The target, an OB domain-containing protein from Methanomicrobia (possibly a single domain of it): MQREYEKHGFFSFSSSRNRELCCVKHGESEINTVCRVLNVSRKEIRTKEGDKKIVFRGIIADDTAKLPFVSWAEREELVKDTVVQIEDASVKRWKGLATLYIGENTNVSVIEEDIGFPGYGELIKPKKRSIGEIVGCEGAFDVIVEGNIVSISAGATKRTLVLDDGTGAVFIELRDKEKGIYFGMPVKARGNVVHSEKGFVLMVEEVKISGETFIITEMNNFLCRYT

The starting design, a 92-residue minibinder: MSIKEKALRVAELALKEIREGRKEGEPFNVEVEGYRFEIIHEIKGDRVLMLIRVFREGSEKILIQIAVYVPFESKRALEMLADRIKYYLYMV

Co-folded model of the target and the binder:
Amino acid sequence: MQREYEKHGFFSFSSSRNRELCCVKHGESEINTVCRVLNVSRKEIRTKEGDKKIVFRGIIADDTAKLPFVSWAEREELVKDTVVQIEDASVKRWKGLATLYIGENTNVSVIEEDIGFPGYGELIKPKKRSIGEIVGCEGAFDVIVEGNIVSISAGATKRTLVLDDGTGAVFIELRDKEKGIYFGMPVKARGNVVHSEKGFVLMVEEVKISGETFIITEMNNFLCRYT
Amino acid sequence: MSIKEKALRVAELALKEIREGRKEGEPFNVEVEGYRFEIIHEIKGDRVLMLIRVFREGSEKILIQIAVYVPFESKRALEMLADRIKYYLYMV
Repeated sequence: MQREYEKHGFFSFSSSRNRELCCVKHGESEINTVCRVLNVSRKEIRTKEGDKKIVFRGIIADDTAKLPFVSWAEREELVKDTVVQIEDASVKRWKGLATLYIGENTNVSVIEEDIGFPGYGELIKPKKRSIGEIVGCEGAFDVIVEGNIVSISAGATKRTLVLDDGTGAVFIELRDKEKGIYFGMPVKARGNVVHSEKGFVLMVEEVKISGETFIITEMNNFLCRYT
Repeated sequence: MSIKEKALRVAELALKEIREGRKEGEPFNVEVEGYRFEIIHEIKGDRVLMLIRVFREGSEKILIQIAVYVPFESKRALEMLADRIKYYLYMV
């Protein structure tokens, strides 16, 4: 199904070649996409030789996902709240997350006309996504996941937990030994889902107990009878 | 066997037992390459709830306890159960 902004003529201009941010994967090149810049900041890094280098890092978004990006040079088009067309970017995984790299041959152009692209206020909010979708996309930046704790490891680490939303499962890392964690507990968590060698891990930034999980009632009744 | 292959085999055997009418609430065992999986299940409409306890061969100590909720009548049920079991086996 076509999006509203594609209906207003952008489809013939860009849509058949453009990629959704949720779908880009490590190792891809020649990536074209339309996105809103959510932030950008200048960062100093050190090369392996010890030299200082300036890079520009930030977050871009479309209606499917937020994605971190890196630009090796300053780009006047990469300004907060600007809608841009990016052409010939590449994607590499960095710290478990797909990251868009804007290099020398990457074209960035501002889309100044009102095409109905999602606004900054909408895109800055974390998007709720199913675990199955996130795993199929090999990770996610700044999402909300809602589900139940369905495993608490008794092995080498006592804080290893699994969160399941009925569509998939992820490892969950909680800091400060979250008190009151129990088997079947409903969880609404915000964070990044990163890909590691052993599976996907939700790196939690915020967590709260939700009373609205629709899977939990059946699971709780089941667990009460057998555990 | 790889962890992926073990997970698939466990999923196959577990679903087979349940589809052949294994009594709900009564534990049954599946053994795969050095591990024993004790399974309790309930069928809820088109879905199955499963509690799986993993033991190392010859041990009474639970290595991990897993709860799984699978769309039992889906043609993808095997894939979905195997994927969840695989995920939990990395915790052992």

The target site combines strands bearing V150, S151, V162, D164 and A169 to F171, a loop bearing F183, and a largely hydrophobic helical surface from I215 to Y226. All structures and outcomes here are a model's predictions, plausible but untested by experiment. Each mutant is compared with the baseline, the best design so far.

What happens with L49F in the binder's third strand and M91L in its second helix?

By the model, this mutant is far more likely to bind, and it becomes the baseline. The starting design has no reliable placement, whereas now F49 lies against target I215, E218, M219 and F222, and L91 against target V162, A169, V170 and F171. Each may anchor one hydrophobic patch, though their contributions cannot be separated.

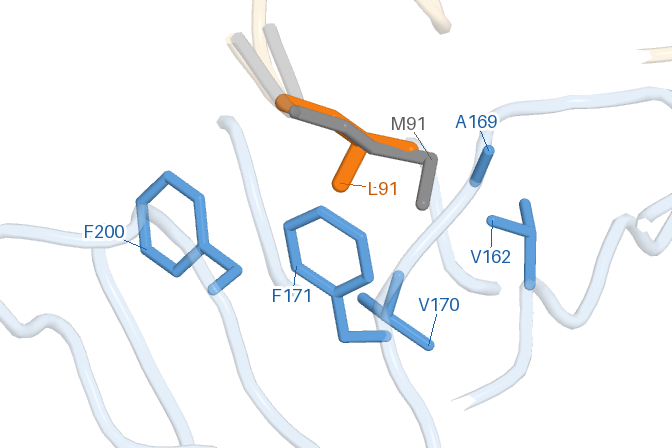
M91L near target V162, A169 and F171, with the old binder laid onto the new pose (old side chain gray, new orange, target blue). The close-ups each come from a single predicted structure, whose polar contacts are dashed; the text goes by what most predictions agree on, which may be fewer bonds.

How does Y69I, in the fourth strand, fare?

Predicted binding becomes far less likely. Y69 rests on target I215 and M219, and with isoleucine the model cannot place the binder confidently. The shorter, branched side chain probably fits this helix less well than the ring.

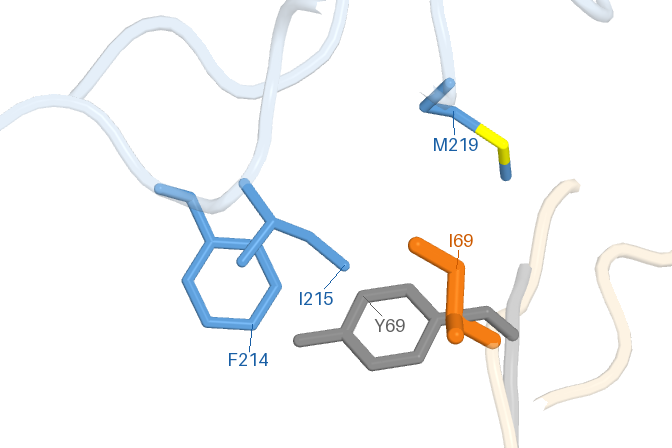
Y69I on the earlier pose, beside target I215 and M219.

What if fourth-strand I64V accompanies L91K?

The model finds this mutant far less likely to bind. Both original residues touch target V162 and F171, and no dependable pose survives their replacement. Burying lysine's charge is the likelier problem, although valine may contribute.

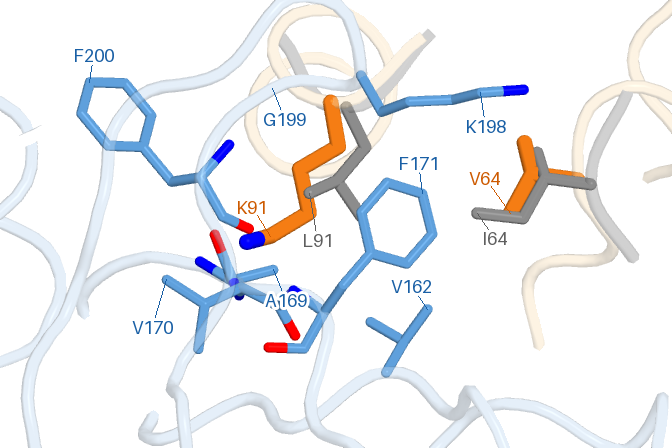
L91K and I64V on the earlier pose, near target V162, A169 and F171.

And fourth-strand Q65T with L91W?

Binding is far less likely in the model. Q65 meets target I152 in the baseline, but the mutant has no settled placement. Tryptophan may be too bulky for leucine's patch, or threonine may suit the strand's contacts poorly.

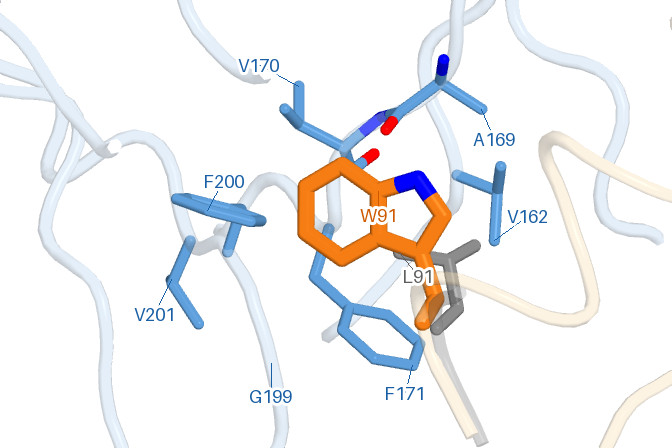
L91W on the earlier pose, among target V162, F171 and F200.

What follows from I64N with second-helix Y88M?

The mutant is predicted to be more likely to bind, and both substitutions are kept. N64 trades hydrophobic contact with target V162 and F171 for a hydrogen bond to target S151. M88 only grazes that serine, giving up tyrosine's contacts with target V150 and A169 and its hydrogen bond to D164. The binder shifts: its K44 gains a salt bridge to target E218, and its L51 and Q65 reach target F183. The benefit may come from this overall resettling.

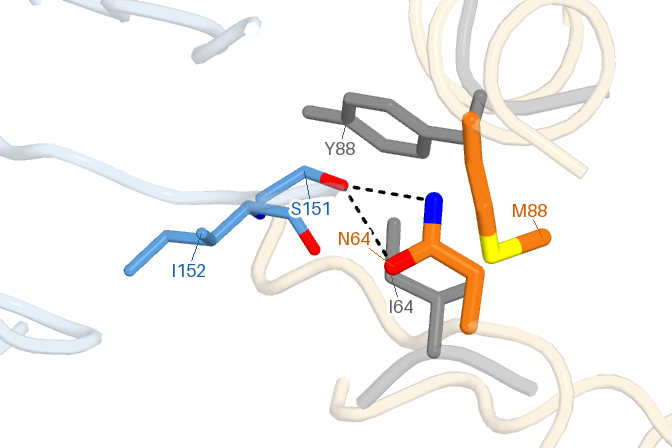
Y88M and I64N near target S151 and I152, with the old binder laid onto the new pose.

How do second-strand E42W and second-helix R84Q change things?

Together they make modelled binding far less likely. Binder E42 forms a salt bridge with target R225 and a hydrogen bond with Y226, while binder R84 pairs with target D164. The mutant has no trustworthy pose, plausibly because neutral replacements cannot preserve these charge pairs.

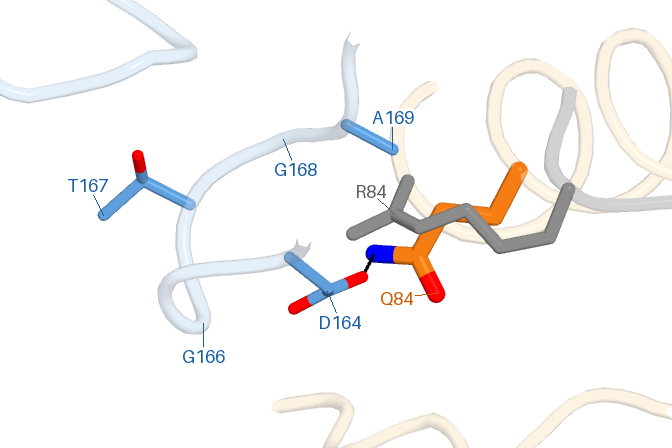
R84Q beside target D164 and G168.

What about third-strand M50P with N64L?

This mutant is far less likely to bind, the model says. L64 touches target S153 in place of the hydrogen bond to S151, and binder K44 loses its salt bridge, although new backbone bonds form elsewhere. Position 50 only brushes target F222 either way, but proline lacks a backbone NH and may distort the strand.

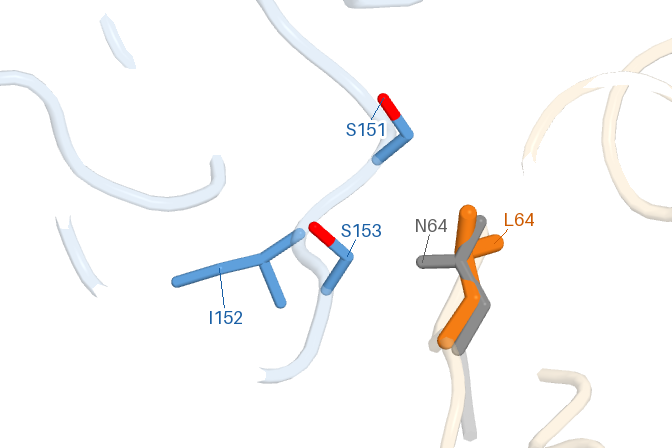
N64L alongside target S151, I152 and S153.

Does Q65I alone make a difference?

It lowers the predicted likelihood of binding. Both side chains contact target F183, but the backbone hydrogen bond to target S151 disappears. That loss may outweigh binder L51's new contacts with target Y226 and T227.

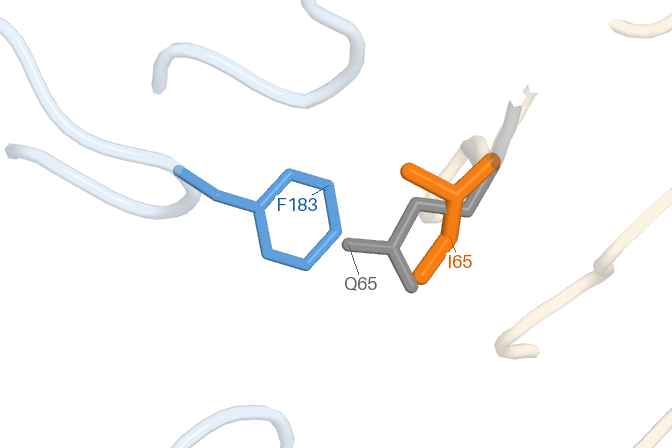
Q65I next to target F183.

What results from F49E with fourth-strand I66M?

The model rates binding far less likely. In the baseline, F49 covers target E218, M219 and F222, and I66 meets target V150 and S151; the mutant's placement is uncertain. Glutamate probably sacrifices hydrophobic contact while repelling target E218, though methionine's share is unknown.

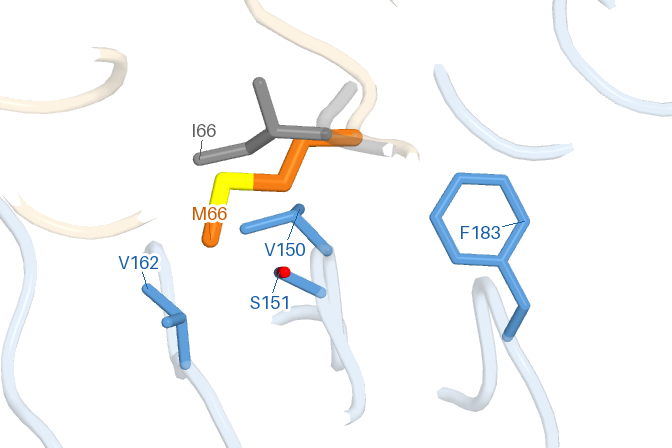
I66M on the earlier pose, near target V150 and S151.

What does Y87D do in the second helix?

It leaves the design far less likely to bind, by the model. Y87 spreads over target V162, A169, V170 and F171 and hydrogen-bonds to the backbone of A169. Aspartate yields no reliable pose, presumably being too short and too charged for this patch.

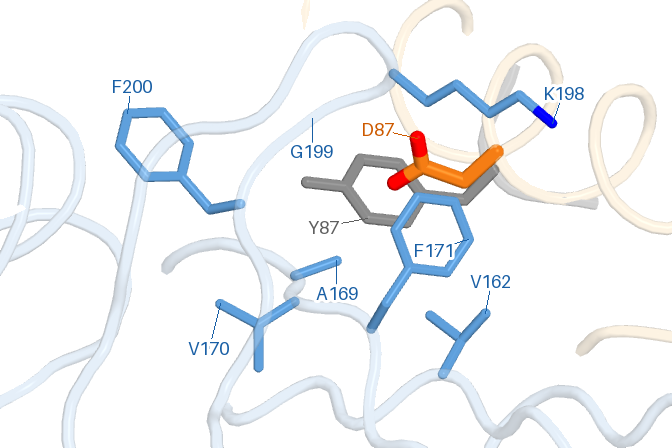
Y87D on the earlier pose, facing target V162, A169 and F171.

Suppose fourth-strand V68E is paired with second-helix K86W?

The predicted chance of binding falls sharply. V68 skims target M219, whereas E68 makes no lasting contact, nor does either residue at position 86. The binder adopts a different pose, for reasons these contacts do not explain.

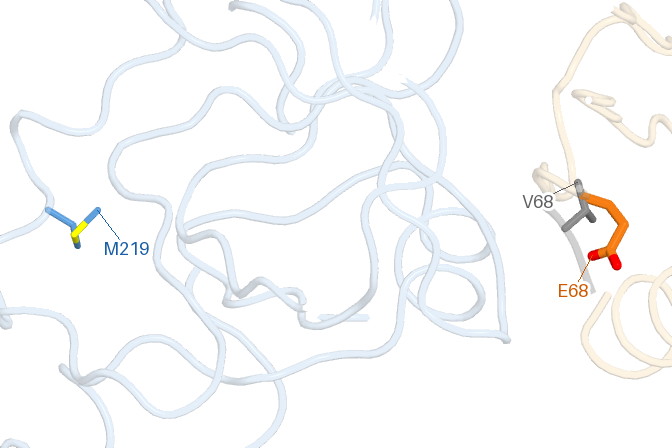
V68E near target M219.

How does the fourth strand take N64M with A67K?

Binding is computed to be far less likely. A67 pairs backbone to backbone with target V150, its methyl group tucked against target M219 and L223. The mutant finds no convincing pose, perhaps because lysine brings charge into this hydrophobic space while methionine forfeits the hydrogen bond to target S151.

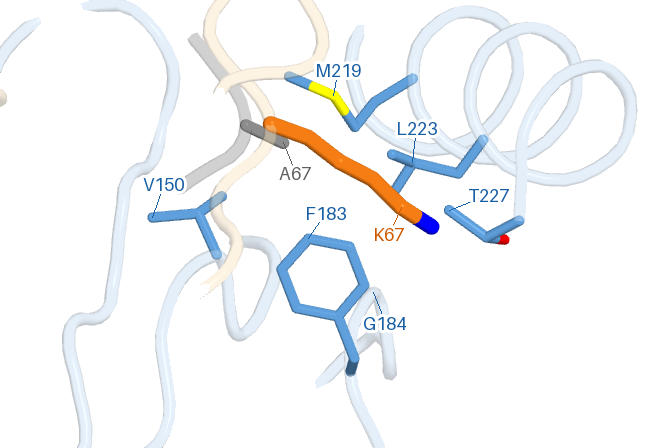
A67K on the earlier pose, among target V150, M219 and L223.

What is the effect of I66L?

By the model it makes binding more likely, so it joins the baseline. Leucine keeps contact with target V150 and leaves S151, while binder L51 gains target Y226 and binder A67 gains target F183. Moving the side chain's branch outward may let its neighbors sit closer.

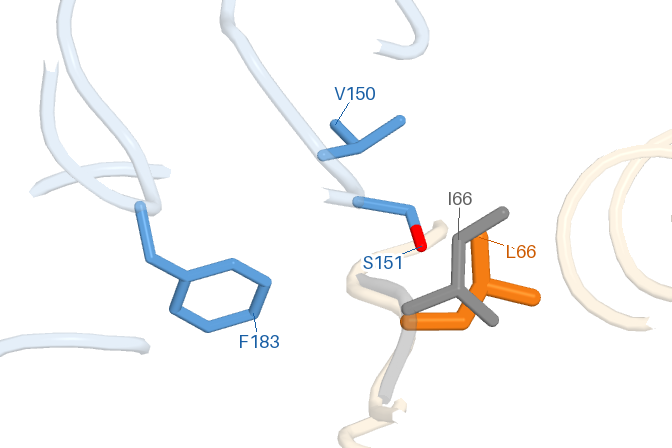
I66L beside target V150, S151 and F183.

What comes of A67Y with second-helix Y90W?

The mutant is less likely to bind in the prediction. Y67 keeps alanine's contacts and adds target F222; W90 stays on target F171 and K198 and adds a hydrogen bond to the latter's backbone. However, binder F49 loses target M219. Crowding is possible, but the contacts offer no clear explanation.

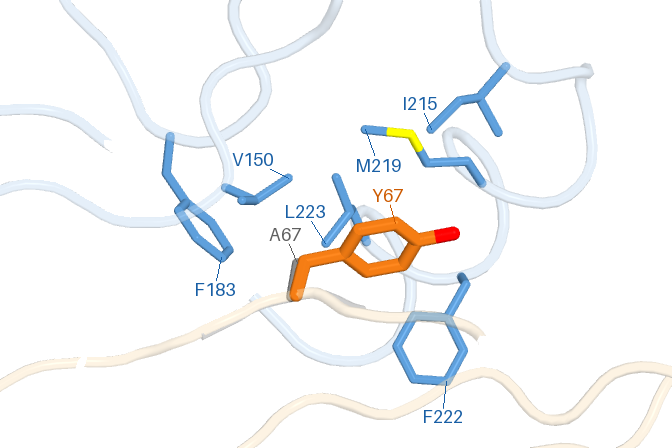
A67Y among target V150, F183, M219 and F222.

Where does Q65I with Y69V lead?

Modelled binding is far less likely. Position 65 keeps its contacts this time. Y69, which in this baseline touches target I215 and hydrogen-bonds to the backbone of target G166, gives way to a valine touching only target M219. As with Y69I, lost reach is a plausible cause.

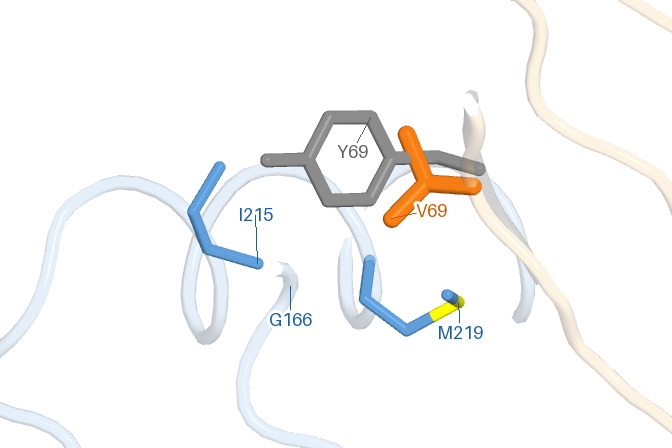
Y69V near target G166, I215 and M219.

And Y69F together with Y87V?

The model judges this pair far less likely to bind. F69 still lies against target G166 and I215 but cannot hydrogen-bond. V87 retains only target V162 and F171, losing bonds to the target backbone at A169 and F200. The tyrosine hydroxyls may matter, although the ring at 87 is lost too.

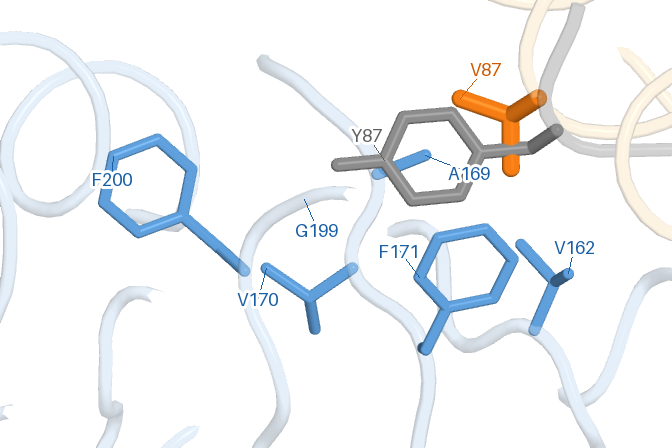
Y87V facing target V162, A169, F171 and F200.

How does Q65M compare?

It is about as likely to bind as the baseline, by the model, and glutamine stays. Methionine preserves both the backbone bond to target S151 and the contact with target F183, suggesting that glutamine's amide is dispensable.

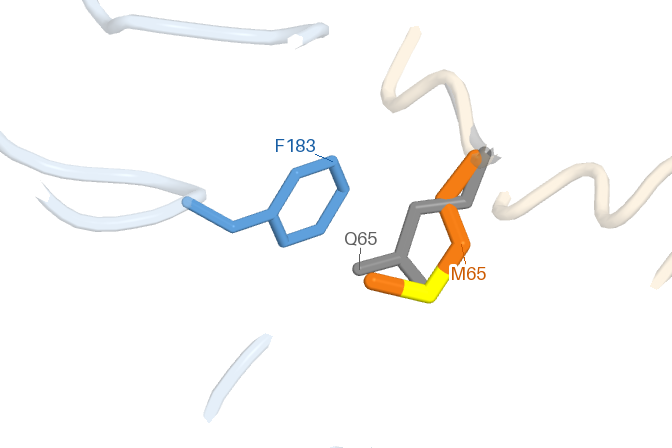
Q65M next to target F183.

What happens with fourth-strand V70I and the loop substitution E73K?

Binding becomes more likely in the model, and both are carried forward. Neither position touches the target consistently, before or after. Binder E42 and R84 lose some close contact with target R225 and D164 but keep their salt bridges. The contacts leave this gain unexplained.

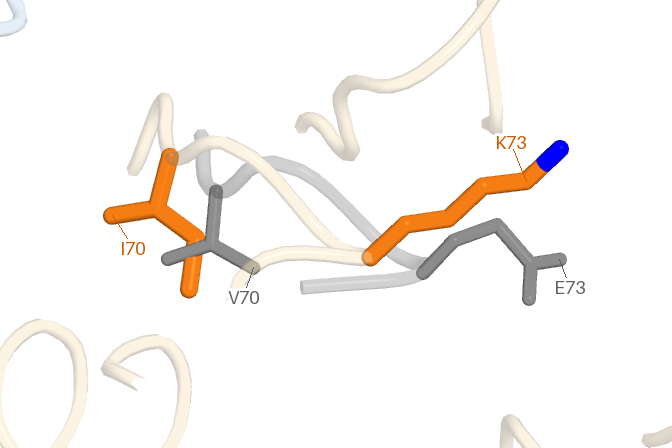
V70I and E73K, with no target residue close enough to draw.

The best design carries L49F, I64N, I66L, V70I, E73K, Y88M and M91L. It has a confidently modelled interface and is predicted to be far more likely to bind than the start.

Its sequence: MSIKEKALRVAELALKEIREGRKEGEPFNVEVEGYRFEIIHEIKGDRVFMLIRVFREGSEKILNQLAVYIPFKSKRALEMLADRIKYMLYLV

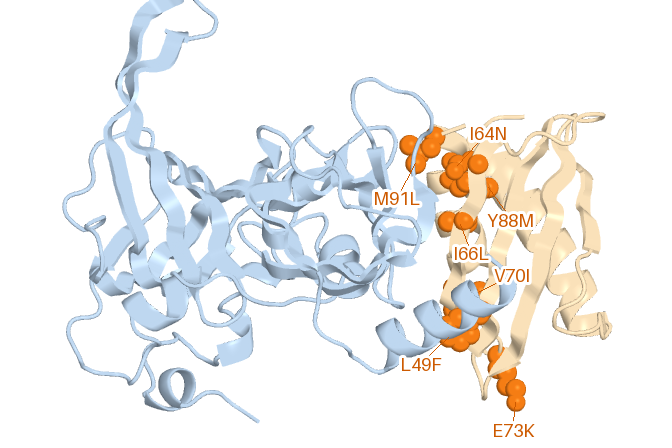
The final complex, with target pale blue, binder pale orange and substituted side chains as orange spheres.

Against this target, the predictions favor a binder strand that pairs with target V150, flanked by hydrophobic anchors. On that strand they prefer a hydrogen-bonding asparagine at 64, glutamine or methionine at 65, leucine at 66 and a small alanine at 67. Binder F49, L51 and Y69 cover the target's helical surface, while binder Y87, Y90 and L91 gather around target F171, with Y87 also bonding to the target backbone. Binder E42, K44 and R84 complement the charges of target R225, E218 and D164, respectively.

The predictions disfavor isoleucine at 65 and replacing the tyrosines at 69 or 87 with short side chains. Less certainly, since these substitutions come in pairs, they argue against charge at 49, 67 or 91, extra bulk at 67 or 91, proline within a strand, and removing the salt bridges.